# Mutating a minibinder against an SgcJ/EcaC family oxidoreductase

The target is an SgcJ/EcaC family oxidoreductase from Myxococcota.

Target sequence: MASSASQAGAEDTTTPSTDEKAIRDLVEAWAQAVRDGDMDGVLAHHTMDVVMFDVPLPLQRTGLAAYRAAWEPFLSGGPHRGFTLGELSITAGGAAAFCHALVRVGDENDFAVRLTLGLVKARGRWLIAHEHHSAPLAEG

Starting binder: QRKRFADMTEEELKDFLADKVRKKGTGGPLNPYFIAWLAQNVMHAKRIVKRAHGGSEEAAEAFLREALAELRKVFKRPEDFEELLKEVRELQ

Computed backbone of the complex, before any changes:
């Protein structure tokens, strides 16, 4: 969905729908890999030096090996067919983008994770460079 | 649900935390994100209790032991409860 025309100039609006669509397809492919328990698919869309902030300790994880380790316990429990992204919102520039969504995991209706992704475009491909999962405390 | 932990009794806090586990409904492995999140809430409740008792470490530790004892009763898999304990230790 293209943004409305900017007052700033003509060059600013036509690219976002192409990049936005590519990022949406990438994020949905990533989510599908999670649902399938497909570790290779989960890793495939990330930079080698990805930084992850996750709900469990440690404070951060850096690199694909650490990223894989974060997902191993979750994926070893089998498929997560109810893993869904709601409210996916994408903001794309020419070489960098970010998006955010609300993650649901199966029938855990009163527990949701906030997802924020930072993406970079390298050699014509979008890749996730930063992945942040957070969940608020139960009160309030 | 808008009730704050500071407005709950210790018994209500223990029940509230245990109820999060009861509501999962399945016998399979619990989501590790849920376990980490639950550990954070246990420690948040402990801090609330400590404050309510004038900063008493004794009161806080007693609450923690009691809350974990109640949680142990409702966890279906010992492995998941051991993961909760690990997360709680890391937060201390």
């Amino acid at each position: 969905m293209a943004s409305s025309a900017s007052q700033a100039g003509a060059e600013d609006t036509t690219t976002p729908s192409t990049d936005e669509k590519a990022i949406r397809d990438l994020v949905e492919a990533w989510a599908q890999a999670v649902r399938d328990g497909d570790m290779d698919g989960v890793l495939a869309h990330h930079t080698m030096d990805v930084v992850m902030f996750d709900v469990p300790l440690p404070l951060q994880r850096t690199g694909l090996a650490a990223y894989r380790a974060a997902w191993e316990p979750f994926l070893s429990g089998g498929p997560h067919r109810g893993f869904t992204l709601g409210e996916l919102s994408i903001t794309a520039g020419g070489a960098a983008a970010f998006c955010h969504a609300l993650v649901r995991v199966g029938d855990e209706n009163d527990f949701a994770v906030r997802l924020t992704l930072g993406l970079v475009k390298a050699r014509g491909r979008w890749l996730i460079a930063h992945e942040h999962h957070s969940a608020p405390l139960a009160e309030g | 649900q808008r009730k704050r932990f500071a407005d709950m009794t210790e018994e209500e806090l223990k029940d509230f935390l245990a109820d999060k586990v009861r509501k999962k409904g399945t016998g399979g492995p619990l989501n590790p994100y849920f376990i980490a999140w639950l550990a954070q809430n246990v420690m948040h409740a402990k801090r609330i209790v400590k404050r309510a008792h004038g900063g008493s470490e004794e009161a806080a530790e007693a609450f923690l032991r009691e809350a974990l004892a109640e949680l142990r009763k409702v966890f279906k898999r010992p492995e998941d409860f051991e993961e909760l304990l690990k997360e709680v230790r890391e937060l201390q």

Every structure and outcome here is a computer prediction, with binding judged from a modelled interface rather than measured.

## Design 1: K20I and Q40D

Together, K20I and Q40D are expected to reduce affinity sharply, and the binder cannot be placed reliably. In the starting binder, Lys20 on helix 1 forms a salt bridge with target Asp110, and Gln40 on helix 2 hydrogen-bonds to the backbone of target Val55. Isoleucine cannot pair charges, and aspartate may bring an unwelcome charge near that backbone. Either could be responsible.

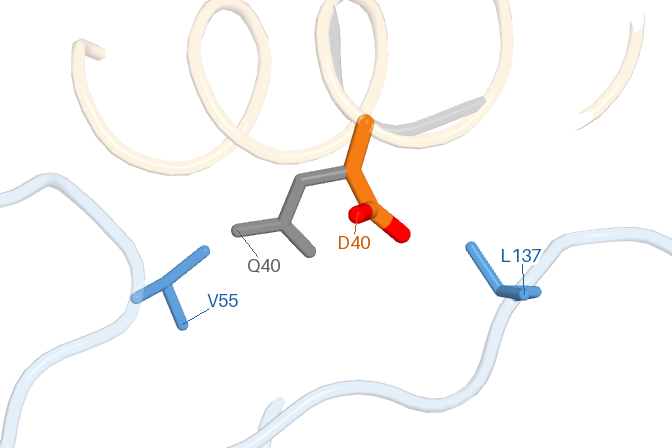
Q40D overlaid on the earlier pose near Val55 and Leu137, with the old side chain gray, the new one orange and target residues blue. Throughout, dashed lines are the polar contacts of just the one model drawn; the text counts only contacts that most of the models share.

## Design 2: I48V

I48V ranks level with the starting binder, which remains the running best. Neither side chain at this helix 2 position makes lasting contact with the target, so removing one carbon plausibly matters little.

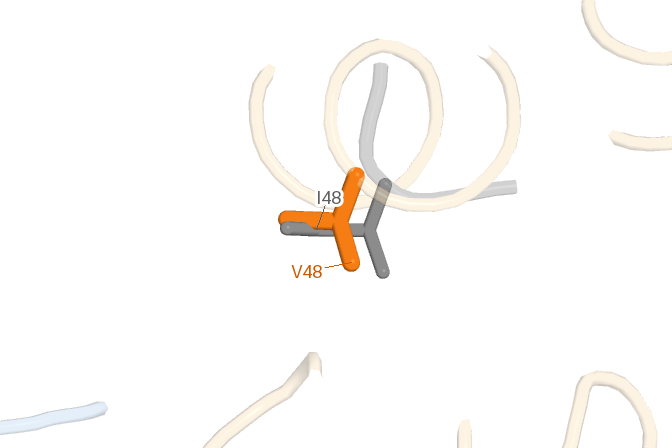
I48V, with no target residue near enough to draw.

## Design 3: Y33T and E87Q

The pair Y33T and E87Q ranks higher and becomes the running best. On helix 2, Tyr33 lies against target Asp54, Pro56, Phe111 and His133, hydrogen-bonding to the last, whereas threonine rests only on Val55. On helix 4, Glu87 packs against target Pro56, while glutamine just grazes Pro56 and Leu57. Binder Glu90 also loosens from Leu57.

These thinner contacts do not explain the gain. Tyrosine may be an imperfect fit, or removing a charge beside nonpolar residues may help.

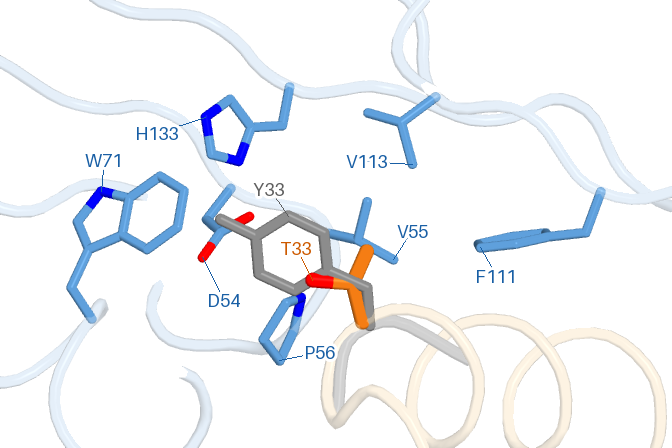
Y33T among target Asp54, Val55, Pro56, Trp71, Phe111, Val113 and His133.

## Design 4: R4K and W37E

With R4K and W37E, the design ranks far lower and has no dependable pose. Binder Arg4, in a loop, only brushes target Glu139 and Gly140. Trp37 on helix 2 covers target Phe111, Ala135 and Ala138 and hydrogen-bonds to the Pro136 backbone. Replacing that broad ring with a charge on a nonpolar surface looks the likelier cause.

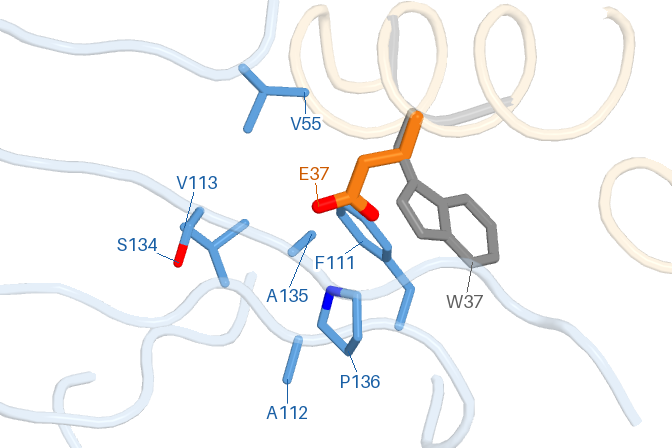
W37E overlaid on the earlier pose near target Val55, Phe111, Ala135 and Pro136.

## Design 5: D19E

D19E is expected to leave affinity about the same and is not kept. The mutation preserves the negative charge at a helix 1 position where neither residue engages the target consistently.

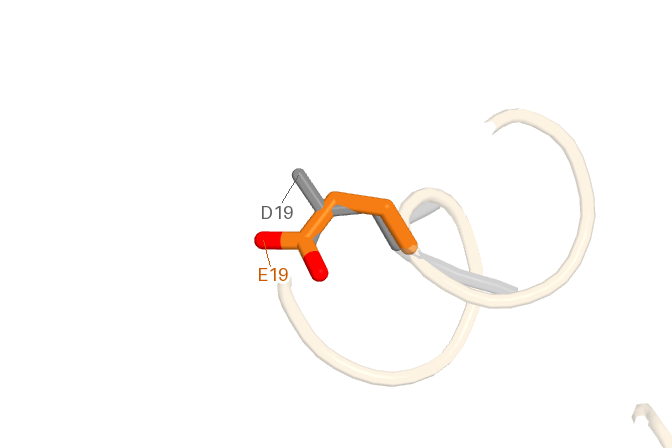
D19E, with no target residue within drawing range.

## Design 6: M8E and N41A

Combining M8E and N41A is far inferior by the score, leaving the binder's position uncertain. Met8, in a binder loop, scarcely reaches target Gly140. Asn41 on helix 2 sits against target Leu137 and Ala138 and hydrogen-bonds to the Ala138 backbone. Alanine cannot make that side-chain bond, a plausible cause, though the new charge at position 8 could contribute.

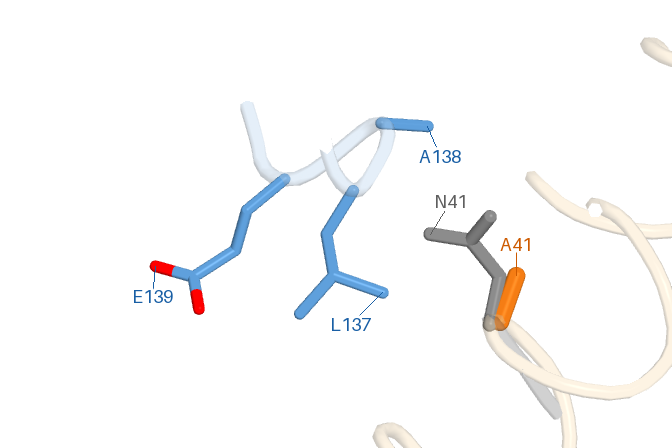
N41A overlaid on the earlier pose beside target Leu137, Ala138 and Glu139.

## Design 7: E90D

E90D ranks alongside the running best and is set aside. Both acids make only glancing contact with target Leu57 from helix 4, so the shorter one presents much the same chemistry.

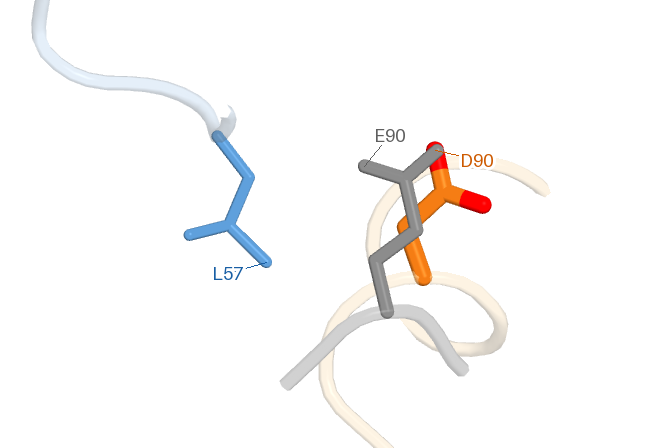
E90D next to target Leu57.

## Design 8: K24H and A36M

Predicted affinity falls steeply with K24H and A36M, and no convincing complex emerges. Lys24, in a binder loop, lightly touches target Glu108 and Phe111, while Ala36 on helix 2 fits against target Val55 and Pro56. Methionine may crowd that close fit, and histidine gives up most of a positive charge near an acid. Their effects cannot be separated here.

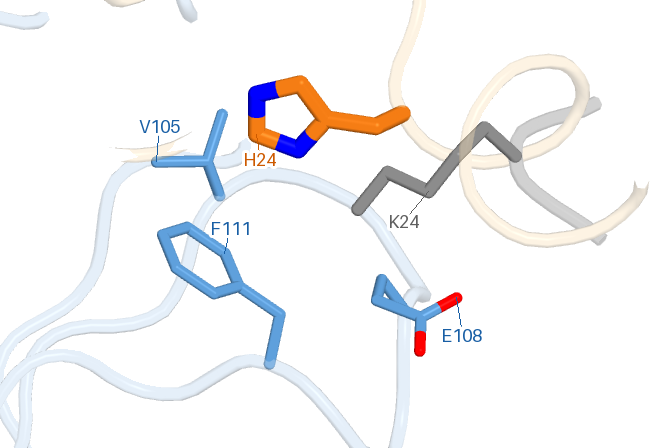
K24H near target Val105, Glu108 and Phe111.

## Design 9: R4K

Alone, R4K leaves the ranking essentially unchanged and is not adopted. Lysine keeps the positive charge and the faint contact with target Glu139, losing only a brush with Gly140. This points to W37E as the damaging mutation in design 4.

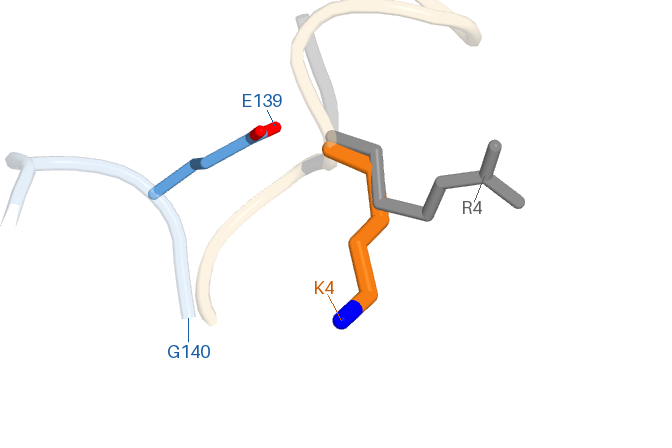
R4K beside target Glu139 and Gly140.

## Design 10: W37E and Q87M

The design carrying W37E and Q87M ranks far lower, with no trustworthy pose. Binder Gln87 has only slight contact with target Pro56 and Leu57 to lose, whereas removing Trp37 again takes away the ring over target Phe111 and its bond to the Pro136 backbone. The repeat strengthens the case for tryptophan and says little about methionine.

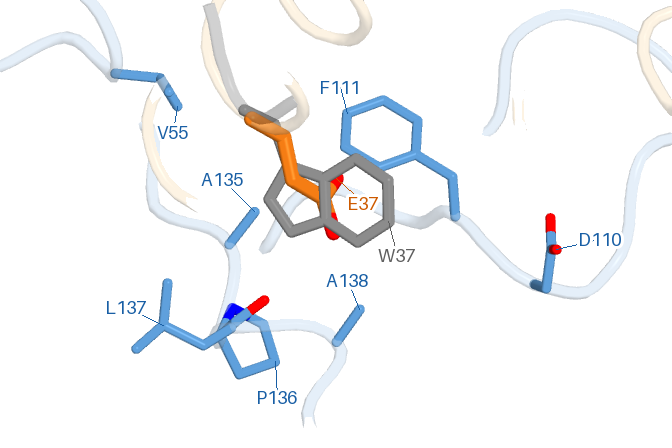
W37E overlaid on the earlier pose near target Asp110, Phe111 and Ala135 through Ala138.

## Design 11: N41D

N41D is expected to reduce affinity greatly, and the model no longer settles on a pose. Aspartate has nearly the shape of binder Asn41, but it is charged and cannot donate a hydrogen bond. The amide probably donates one to the backbone of target Ala138, which would account for the results with both aspartate and alanine.

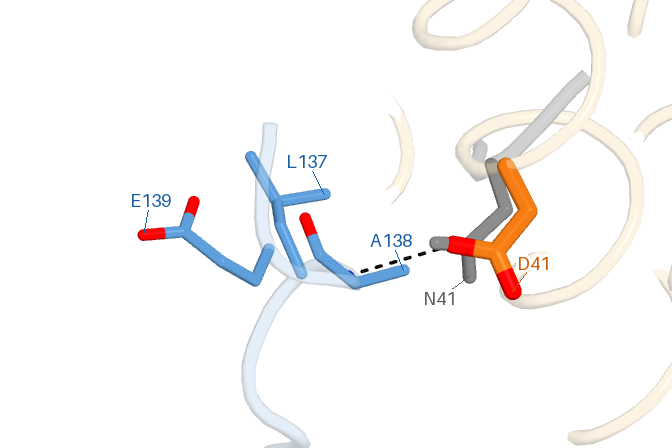
N41D overlaid on the earlier pose against target Leu137, Ala138 and Glu139.

## Design 12: R2H

R2H is comparable by the score, so the running best stands. Arg2, in the binder's opening loop, rests on target Gly140, while histidine finds no regular partner. This contact between two chain ends appears dispensable.

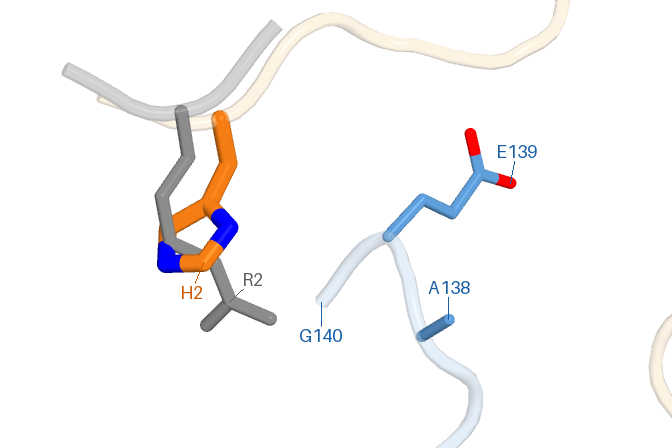
R2H near target Ala138, Glu139 and Gly140.

## Design 13: H44N and Q87F

Together, H44N and Q87F rank much lower and yield no reliable placement. His44 on helix 2 lies against target Leu137 and Glu139 and hydrogen-bonds to the latter. The smaller asparagine may fall short of these partners, or phenylalanine may be too bulky where Gln87 skims target Pro56 and Leu57.

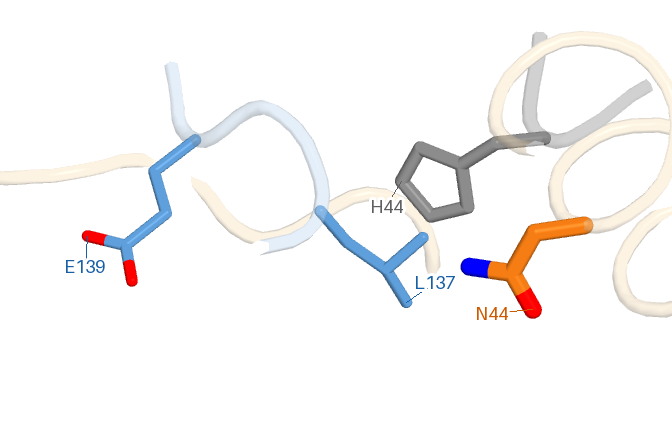
H44N beside target Leu137 and Glu139.

## Design 14: F34K

F34K is inferior by the score. Like Phe34 on helix 2, lysine packs against target Phe111, and it adds a salt bridge to Asp110. However, binder Asn41 loses its packing against target Ala138. An exposed charge pair apparently cannot make up for the lost aromatic contact and the disturbance farther along the helix.

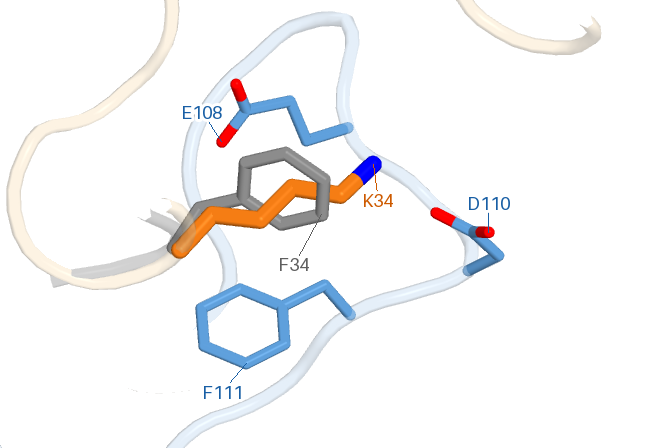
F34K near target Glu108, Asp110 and Phe111.

## Design 15: T33W and E83A

T33W with E83A is expected to enhance affinity and becomes the running best. Binder Thr33 meets only target Val55. Tryptophan keeps that contact and reaches Trp71 and Phe74 in a helix, Val103, Val113 and His133 in strands, and Phe83, Val105 and Phe111 in loops. It also hydrogen-bonds to Asp54 and His133.

A large ring with a polar NH suits such a greasy pocket with polar edges. Binder position 83 has no lasting target contact before or after, so tryptophan is the likely source of the gain, although it is not tested alone.

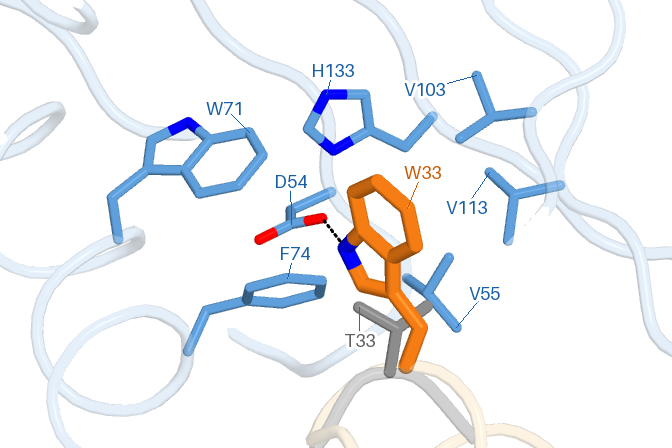
T33W among target Asp54, Val55, Trp71, Phe74, Val103, Val113 and His133.

## Design 16: N31L

N31L makes no appreciable difference to the ranking and is not retained. In the loop just before helix 2, asparagine and leucine both contact target Phe74 and Val105, so a greasier side chain seems to add little. Binder Gln87 also gains a hydrogen bond to the target's Leu57 backbone, without evident benefit.

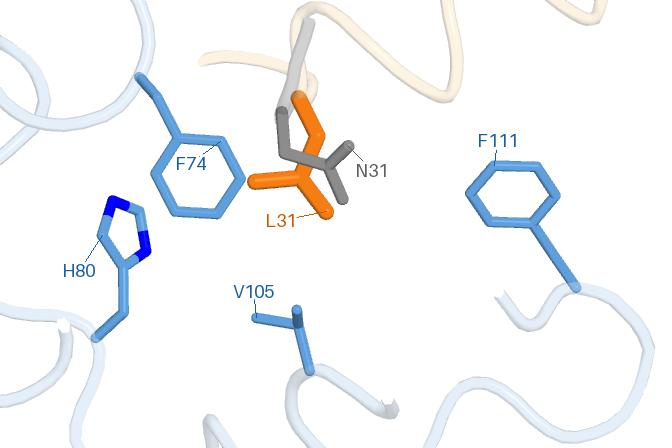
N31L near target Phe74, His80, Val105 and Phe111.

## Design 17: F34Y and Q40N

Predicted affinity holds roughly steady with F34Y and Q40N, and neither is carried forward. Tyrosine preserves the aromatic contact with target Phe111. The shorter Asn40 loses the bond to target Val55's backbone and merely grazes Val55 and Leu137. Elsewhere, binder Arg2 loses a bond to the Ala138 backbone, and Trp33 loses contact with Val105.

The Gln40 bond thus seems expendable here, suggesting that design 1 suffers from the added acid or from losing Lys20.

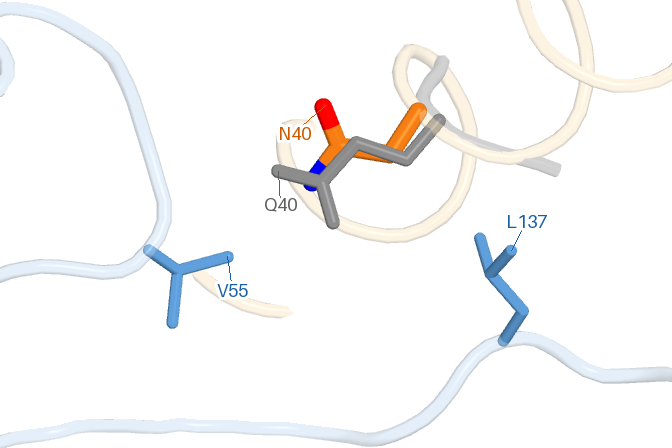
Q40N beside target Val55 and Leu137.

## Design 18: N31S and A36L

The combination of N31S and A36L ranks lower. Ser31 still meets target Phe74 and Val105, and Leu36 still meets Val55 and Pro56, but their neighbors suffer. Binder Pro32 leaves target Pro73, and Trp33 loses both its bond to Asp54 and its contact with Val55. Leucine may wedge helix 2 outward, consistent with the methionine result in design 8, though neither is tested alone.

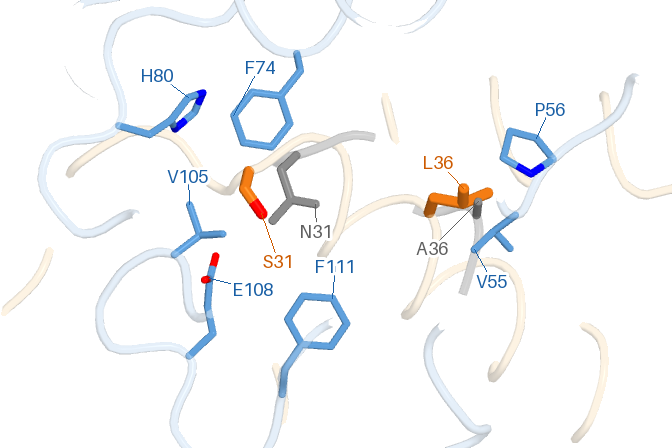
N31S and A36L near target Val55, Pro56, Phe74, Val105 and Phe111.

## Design 19: E90G

E90G is superior by the score and becomes the running best. Position 90 still only skims target Leu57, while binder Gln87 gains a hydrogen bond to that residue's backbone. That bond also appears in design 16 without a gain, so it is an incomplete explanation. Removing the acid, which E90D retains, may help helix 4 settle beside the nonpolar leucine.

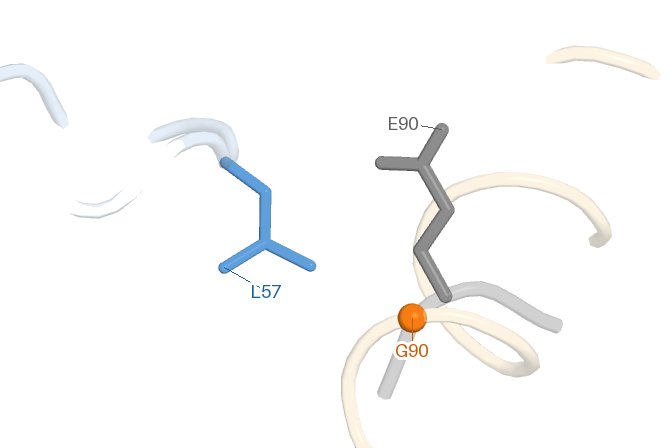
E90G beside target Leu57.

## What this target wants from a binder

The best design overall is design 19, which carries Y33W, E83A, E87Q and E90G. It ranks far above the starting binder, and its interface is predicted with confidence.

Final binder: QRKRFADMTEEELKDFLADKVRKKGTGGPLNPWFIAWLAQNVMHAKRIVKRAHGGSEEAAEAFLREALAELRKVFKRPEDFEALLKQVRGLQ

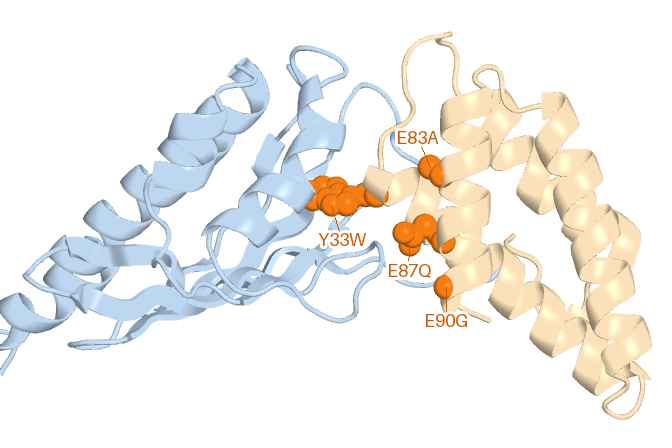
The final complex, with the target pale blue, the binder pale orange and side chains that differ from the start as orange spheres.

The predictions favor an interface built on helix 2. Tryptophan at 33 fills the pocket lined by target Trp71, Phe74 and Phe111 and bonds to Asp54. Tryptophan at 37 covers Phe111, Ala135 and Ala138 and bonds to the Pro136 backbone. Position 41 favors asparagine's neutral amide against the Ala138 backbone, and position 34 an aromatic ring against Phe111.

Evidence from paired mutations more tentatively supports a small alanine at 36, a neutral amide at 40, histidine at 44 against target Leu137, and lysine at 20 opposite Asp110. On helix 4, the predictions favor uncharged Gln87 and Gly90 beside target Leu57. The substitutions tried at 2, 4, 19 and 48 matter little.

The changes to avoid, by these predictions, are acids at 37 or 41, lysine at 34, and probably bulk at 36.